Nanobody design against a Verrucomicrobiota endonuclease

The target is an endonuclease, or possibly one domain of it, from an unclassified Verrucomicrobiota bacterium.

Target sequence: MFHVYVLRSSKNGRRYIGSCQNIADRVRQHNNGVSKATRPGIPWSFIHTETFSTRAEAVRKEQYFKTGRGRDELNRLYW

Starting nanobody: QVQLVESGGGLVQPGGSLRLSCAASGFTDLIETYAWFRQAPGKEREGVSWLHTLVGSTTYVDSVKDRFTISRHNANNTVYLQMNMLKPEDTAIYYCAASRTWSPRRPEEIFAYWGQGTQVTVSS

This is the structural model for those sequences.
């Protein structure tokens, strides 16, 4: 199974969108500073996760959430 | 496709207990959240309890905390709501719902699958 996730920074309020196969490991890696893109916003917490049976579906949804329409949807549901 | 069928509603006296069941079938491996919602006459439908399938964590609205317990039995793919210390205010149609997503904010909009509902009546 493949997952799409959206994080929110409690430090600066920014969001981060990604995909993975292990949700718990991925947010822990971000909060441990492994990724340069998310390091300035530590600590991070999930605001959305979603499961797909294929990697291609998960990547497509991740890319959608990075568009203007995807951002508007996340803002309507959660912000 | 996921199908949800609730059962176990009925008439009960204040202080009594009921156990609601939600039989889930279809492609349930994609479900991240099971939830119970309720709708009392003249009110908006409200979330009652949530279960995150990936980690097994549970959450409750304050008004039912310590009285209601959500659980899942994997062998028969059934979600339960044990309701104890029932009050007249708990009278409602109870719906089982499911989502391919999970969020600590738990918006109703993420729930794509719904049962038909089961009536719970607590008579004072």
């Amino acid at each position: 199974m493949f997952h799409v996730y959206v994080l929110r920074s409690s430090k600066n309020g920014r969001r981060y969108i990604g995909s993975c196969q292990n949700i718990a490991d991925r947010v822990r890696q971000h909060n441990n500073g492994v990724s340069k893109a998310t390091r300035p916003g530590i600590p991070w917490s999930f605001i959305h996760t979603e499961t797909f049976s294929t990697r291609a579906e998960a990547v497509r949804k991740e890319q959608y959430f990075k568009t203007g329409r995807g951002r508007d949807e996340l803002n309507r549901l959660y912000w | 496709q996921v199908q949800l069928v609730e059962s176990g509603g009925g008439l009960v006296q204040p202080g009594g207990s009921l156990r609601l069941s939600c039989a889930a079938s279809g492609f349930t491996d994609l479900i991240e959240t099971y939830a119970w919602f309720r709708q009392a006459p003249g009110k908006e439908r409200e979330g009652v309890s949530w279960l995150h399938t990936l980690v097994g964590s549970t959450t409750y609205v304050d008004s039912v905390k310590d009285r209601f317990t959500i659980s899942r039995h994997n062998a028969n793919n059934t979600v339960y709501l044990q309701m104890n210390m029932l009050k007249p205010e708990d009278t409602a149609i109870y719906y089982c719902a499911a989502s391919r997503t999970w969020s600590p904010r738990r918006p109703e909009e993420i729930f794509a699958y719904w049962g038909q509902g089961t009536q719970v009546t607590v008579s004072s």

The site centres on the target's strand from Phe46 to Phe52, with Met1, His3 and the helical residues Ile23, Leu77 and Tyr78 around it. Numbering is sequential along each chain, without an antibody scheme. All structures and outcomes here come from computation, with nothing measured experimentally. Each step makes substitutions in the baseline, the best nanobody so far.

Step 1. The L30H, L54Y and R100S variant is predicted to bind less tightly than the baseline, which stays. Binder Leu30 lies against target Met1 and Thr51 to Ser53, Leu54 against His3, and Arg100 pairs its backbone with Thr51. The variant has no reliable pose, so the loss cannot be traced to any one substitution.

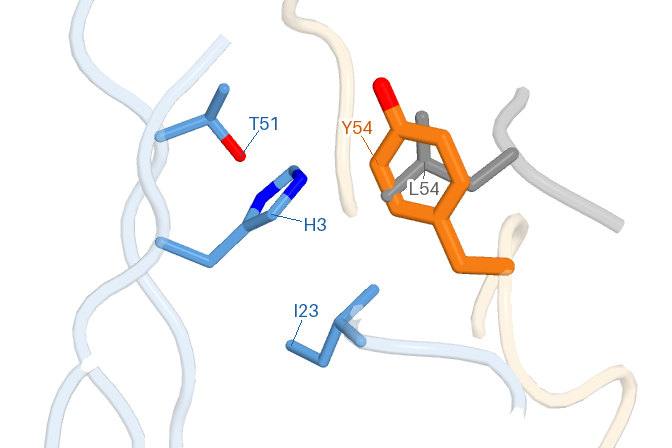
L54Y near target His3, Ile23 and Thr51, with the old side chain gray, the new one orange and target residues blue. These views use one predicted model apiece and draw its polar contacts as dashes; the description keeps to bonds found in a majority of the models.

Step 2. With H52R and R106Y, predicted affinity is diminished, and the baseline stands. Neither original residue touches the target steadily, and the variant cannot be placed with confidence. The contacts offer no explanation.

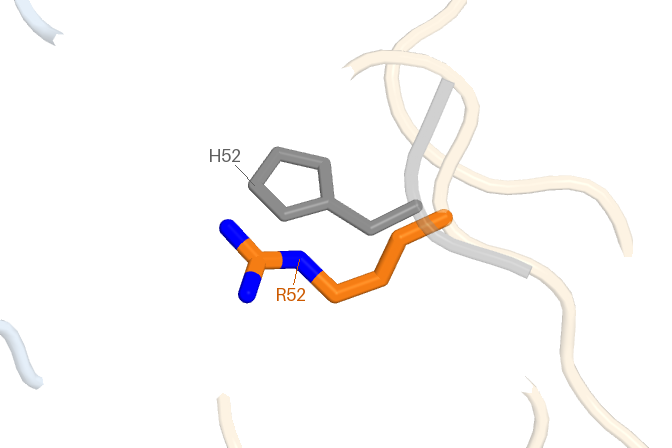
H52R, with no target residue close enough to draw.

Step 3. In the L54Q and T101I variant, the modelled hold on the target is stronger, and both substitutions are carried forward. In CDR2, Gln54 keeps the packing on target His3, adds a hydrogen bond to it and reaches Ile23. In CDR3, Ile101 lies on target His48 and Glu50 as threonine did. Glutamine's polar tip plausibly suits the histidine, while isoleucine offers more nonpolar surface on a strand-friendly branched side chain. Either could account for the gain.

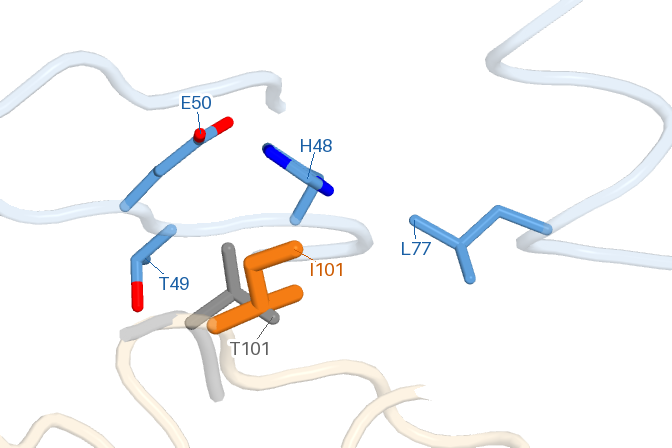
T101I beside target His48, Thr49, Glu50 and Leu77.

Step 4. The E32N, Q54N and R100Y variant is expected to bind far less tightly, and is dropped. In the baseline, binder Glu32 hydrogen-bonds to target His3, Thr49 and Thr51, Gln54 bonds to His3, and Arg100 forms a salt bridge with Glu50. No dependable pose emerges. Shorter side chains may fall short of their partners, and tyrosine cannot supply arginine's charge.

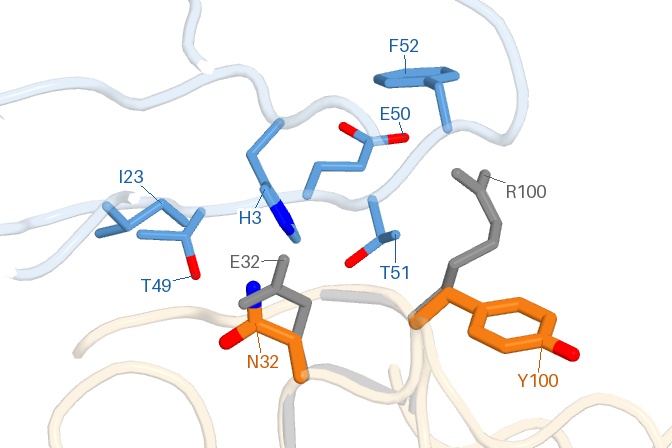
E32N and R100Y overlaid on the earlier pose, near target His3 and Thr49 to Phe52.

Step 5. With L30G, S57I and P104I, predicted affinity is greatly improved, and this becomes the baseline. Binder Pro104 only rested on target Ile47, whereas Ile104 forms a backbone hydrogen bond with it and packs on both Ile47 and Tyr78. Proline lacks an amide hydrogen, so replacing it plausibly lets CDR3 pair further along the strand. Gly30 only grazes Met1 and Thr51, and Ile57 has no steady contact. P104I is thus the likeliest contributor, though it is not tested alone.

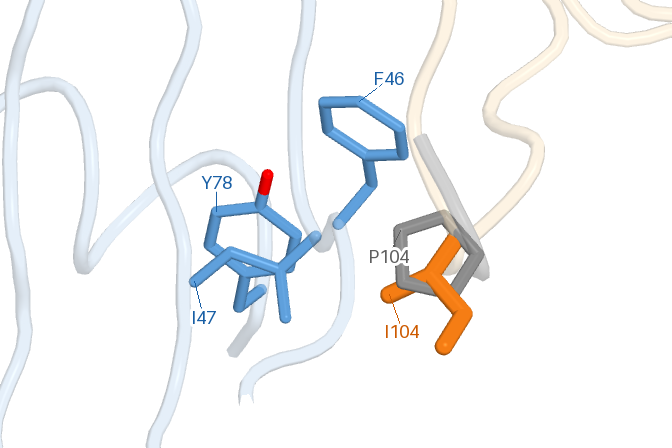
P104I beside target Phe46, Ile47 and Tyr78.

Step 6. In the D29E, E32S and R106P variant, the computed hold is about unchanged, so the baseline is kept. Binder Glu29 packs on target Met1 as aspartate did, and position 106 stays out of contact. Ser32 trades glutamate's broad network for a hydrogen bond to Thr51, and Gln54 loses its bond to His3. Those lost contacts appear dispensable here.

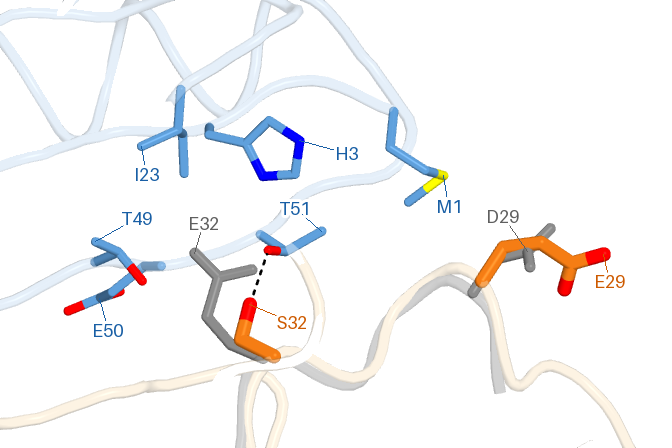
E32S and D29E near target Met1, His3, Thr49 and Thr51.

Step 7. The F27R and R105Y variant is predicted to bind less tightly, and is set aside. Binder Phe27 packs on target Met1, but Arg27 merely brushes Ser53. Tyr105 keeps the contact with Tyr78 and adds Leu77. Losing nonpolar cover over the methionine may outweigh that extra packing, or tyrosine may itself be a poorer fit.

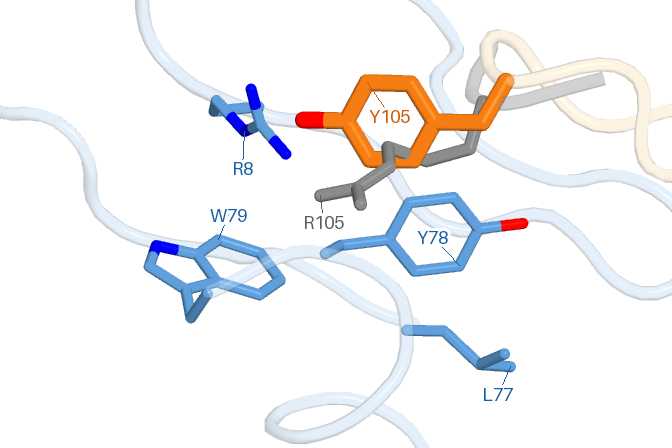
R105Y near target Leu77, Tyr78 and Trp79.

Step 8. With Y34F, R106P and I110T, predicted affinity is sharply diminished, and none is kept. These positions have no steady target contact before or after, yet binder Ile104 loses its backbone bond to target Ile47 and Gln54 its bond to His3. A change in loop support is a possible cause. R106P was tolerated in step 6, which casts more suspicion on the other two.

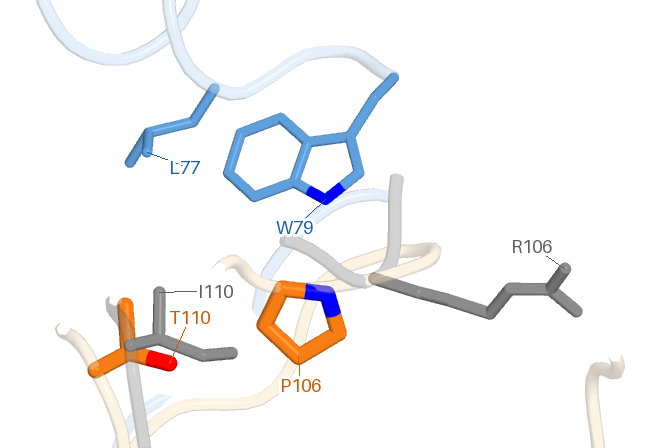
I110T and R106P near target Leu77 and Trp79.

Step 9. In the I31V and R105G variant, the modelled hold is much weaker, and the baseline stays. Val31 loses a faint touch on target Thr51, and Gly105 scarcely reaches Tyr78, where arginine packed. The salt bridge from binder Arg100 to Glu50 also disappears. Glycine removes a long packing surface and may loosen CDR3, which new hydrogen bonds elsewhere apparently cannot offset.

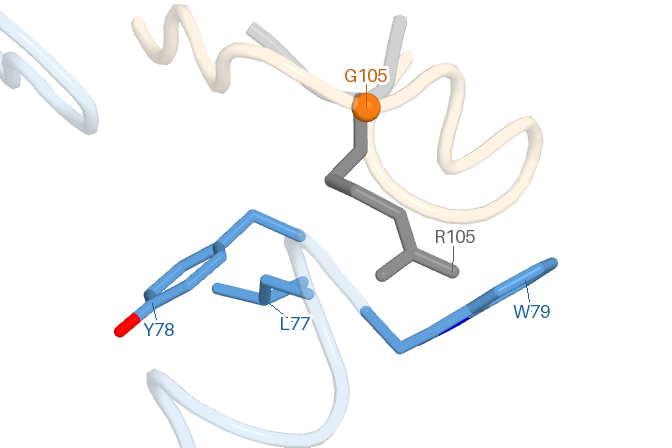
R105G near target Leu77, Tyr78 and Trp79.

Step 10. The G30L, E32S and P107D variant is expected to bind more tightly, and becomes the baseline. Restored in CDR1, Leu30 covers target Met1, Thr51, Phe52 and Ser53, a patch glycine left almost bare. Ser32 again bonds to Thr51 while Gln54 loses its His3 bond, and position 107 has no steady contact either way. Since E32S belonged to a neutral variant in step 6, leucine's packing is the most evident explanation, though Asp107 could act indirectly.

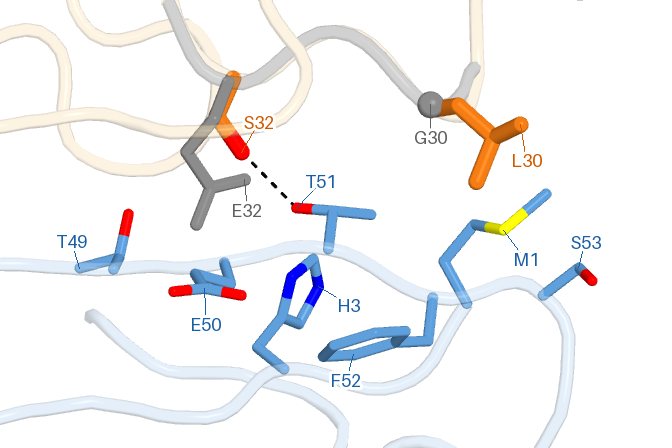
E32S and G30L near target Met1 and Thr49 to Ser53.

Step 11. With W102G, S103V and A112P, predicted affinity is diminished, so the baseline holds. Gly102 retains the backbone bond to target Thr49 but gives up tryptophan's packing on Phe46 and Ile47. Val103 cannot make serine's hydrogen bond to Tyr78, and position 112 remains off the interface. Binder Arg100 also loses its bonds to Glu50 and Thr51, suggesting that these side chains help seat the whole loop.

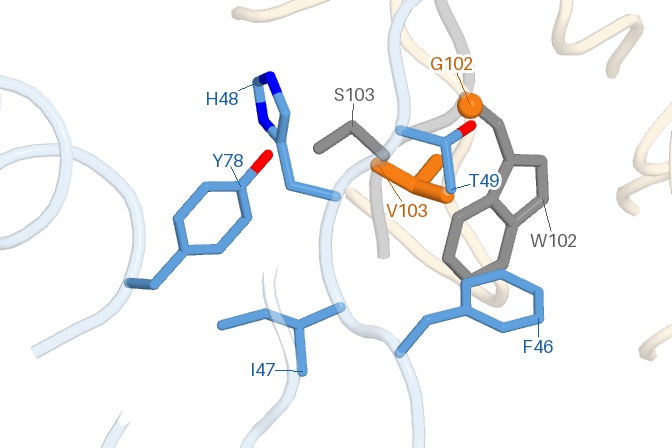
W102G and S103V beside target Phe46 to Thr49 and Tyr78.

Step 12. In the I101F, W102G and I104G variant, the computed hold is far weaker, and it is discarded. Phe101 adds target His48 to the Glu50 contact, but Gly102 again uncovers Phe46 and Ile47. Gly104 loses both the backbone bond to Ile47 and the packing on Tyr78. Glycine has an amide hydrogen, so that alone seems insufficient at 104; a side chain probably steadies the pairing.

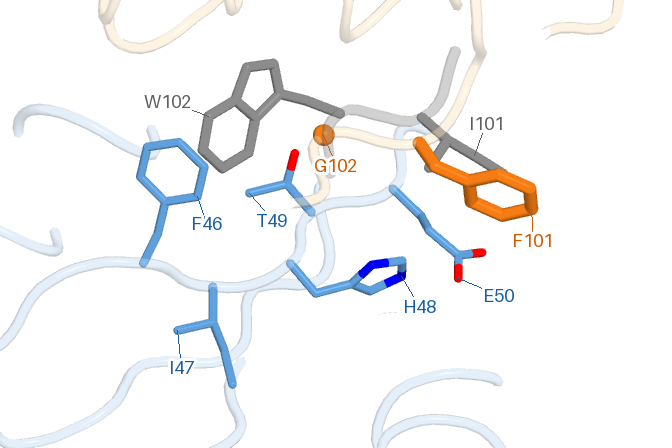
W102G and I101F along target Phe46 to Glu50.

Step 13. The S32F and I57H variant is predicted to bind far less tightly, and is not kept. Binder Ser32 bonds to target Thr51, while Ile57 only skims Phe46. The variant's placement is uncertain, but a rigid ring lacking a hydrogen-bonding group could clash where serine and flexible glutamate fit.

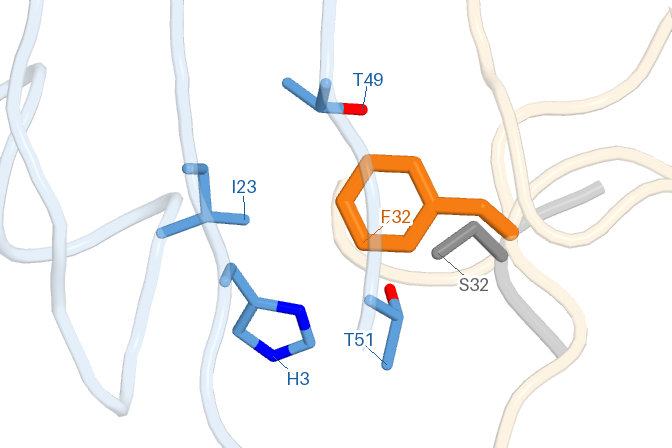
S32F near target His3, Ile23, Thr49 and Thr51.

Step 14. With S32G and I101R, predicted affinity is greatly diminished, leaving the baseline in place. Gly32 loses the hydrogen bond to target Thr51. Arg101 packs on His48 and Glu50 but forms no salt bridge, so its charge may go uncompensated.

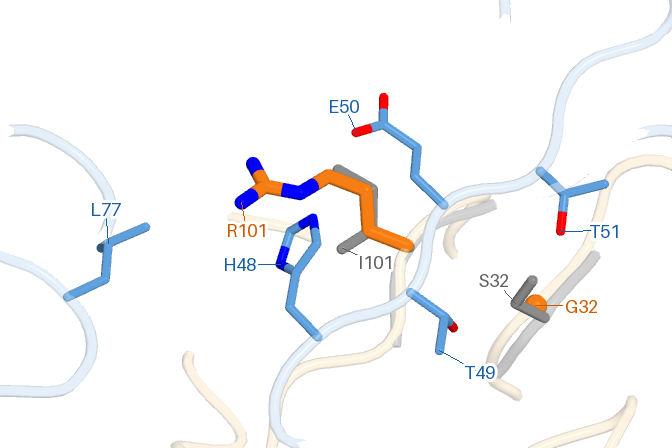
I101R and S32G near target His48 to Thr51.

Step 15. In the L30Y, S32W and S103V variant, the modelled hold is much weaker, and it is dropped. The substitutions replace binder Leu30's fit around target Met1 and the serine bonds to Thr51 and Tyr78. No trustworthy pose results; crowding by the aromatic rings in CDR1 is a plausible reason, as in step 13.

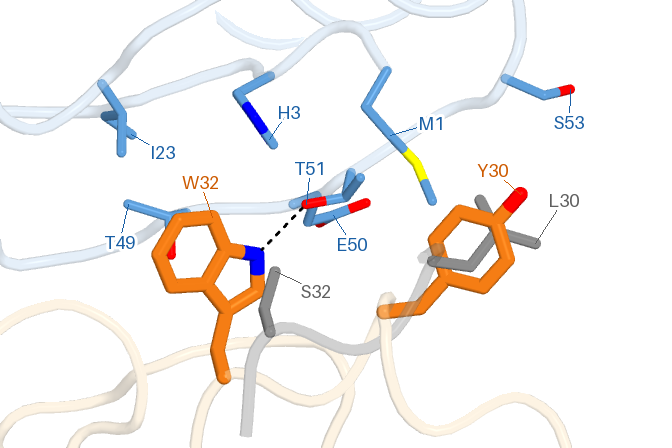
L30Y and S32W near target Met1, His3, Thr51 and Ser53.

Step 16. The S32N, I101A and R105H variant is expected to bind far less tightly, so the baseline remains. Asn32 adds a bond to target Thr49, but Ala101 barely meets the strand. His105 packs on Tyr78 and Trp79, losing arginine's bond to the Leu77 backbone. Binder Arg100 loses its grip on Glu50 to Phe52, so a less secure CDR3 may outweigh the added CDR1 contact.

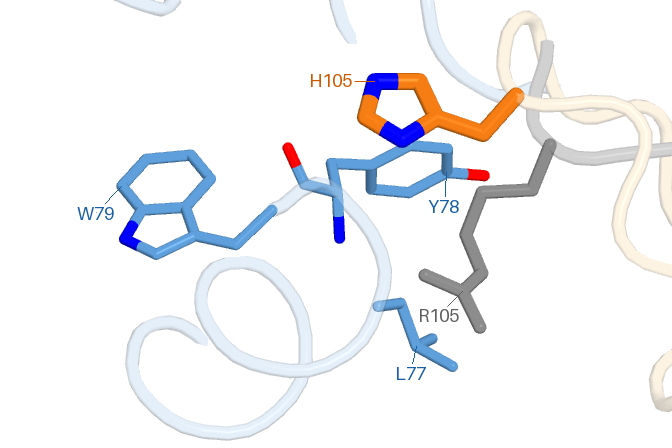
R105H near target Leu77, Tyr78 and Trp79.

Step 17. With V55P and I104N, predicted affinity is sharply diminished, and neither is kept. Pro55 abandons valine's packing on target Ile23, Ala24 and Phe46, while binder His52 and Gln54 lose contacts with Thr49 and His3. Asn104 keeps isoleucine's contacts. Proline may distort CDR2, although a polar amide against Ile47 could also be costly.

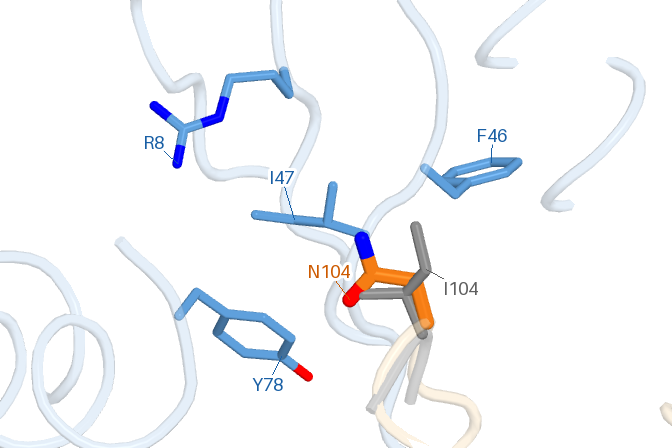
I104N beside target Phe46, Ile47 and Tyr78.

The best design is that of step 10, carrying E32S, L54Q, S57I, T101I, P104I and P107D. It is predicted to bind far better than the start, with a confidently modelled interface.

Final nanobody: QVQLVESGGGLVQPGGSLRLSCAASGFTDLISTYAWFRQAPGKEREGVSWLHTQVGITTYVDSVKDRFTISRHNANNTVYLQMNMLKPEDTAIYYCAASRIWSIRRDEEIFAYWGQGTQVTVSS

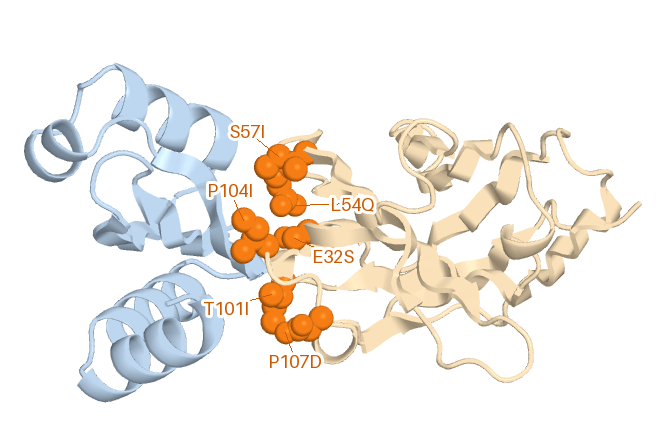
The final complex, with the target pale blue, the binder pale orange and side chains that differ from the start as orange spheres.

The predictions favor a CDR3 that pairs with the target's strand, through backbone bonds from binder Arg100, Trp102 and Ile104 to Thr51, Thr49 and Ile47. Its preferred side chains are a positive charge at 100 for Glu50, a branched hydrophobe at 101, a large aromatic at 102 over Phe46, and a hydrophobe at 104 against Ile47 and Tyr78. A small hydroxyl at 103 and arginine at 105 engage the Leu77 and Tyr78 end. Beyond CDR3, the predictions favor leucine at 30 near target Met1, serine or glutamate at 32 by Thr51, glutamine at 54 by His3, and valine at 55 by Ile23.

They disfavor aromatics at 32, glycine at 102, 104 or 105, and proline at 55 or 104, and suggest caution with binder residues such as Tyr34 and Ile110 that may support the loops. Because every step combines substitutions, each single-position preference remains an inference.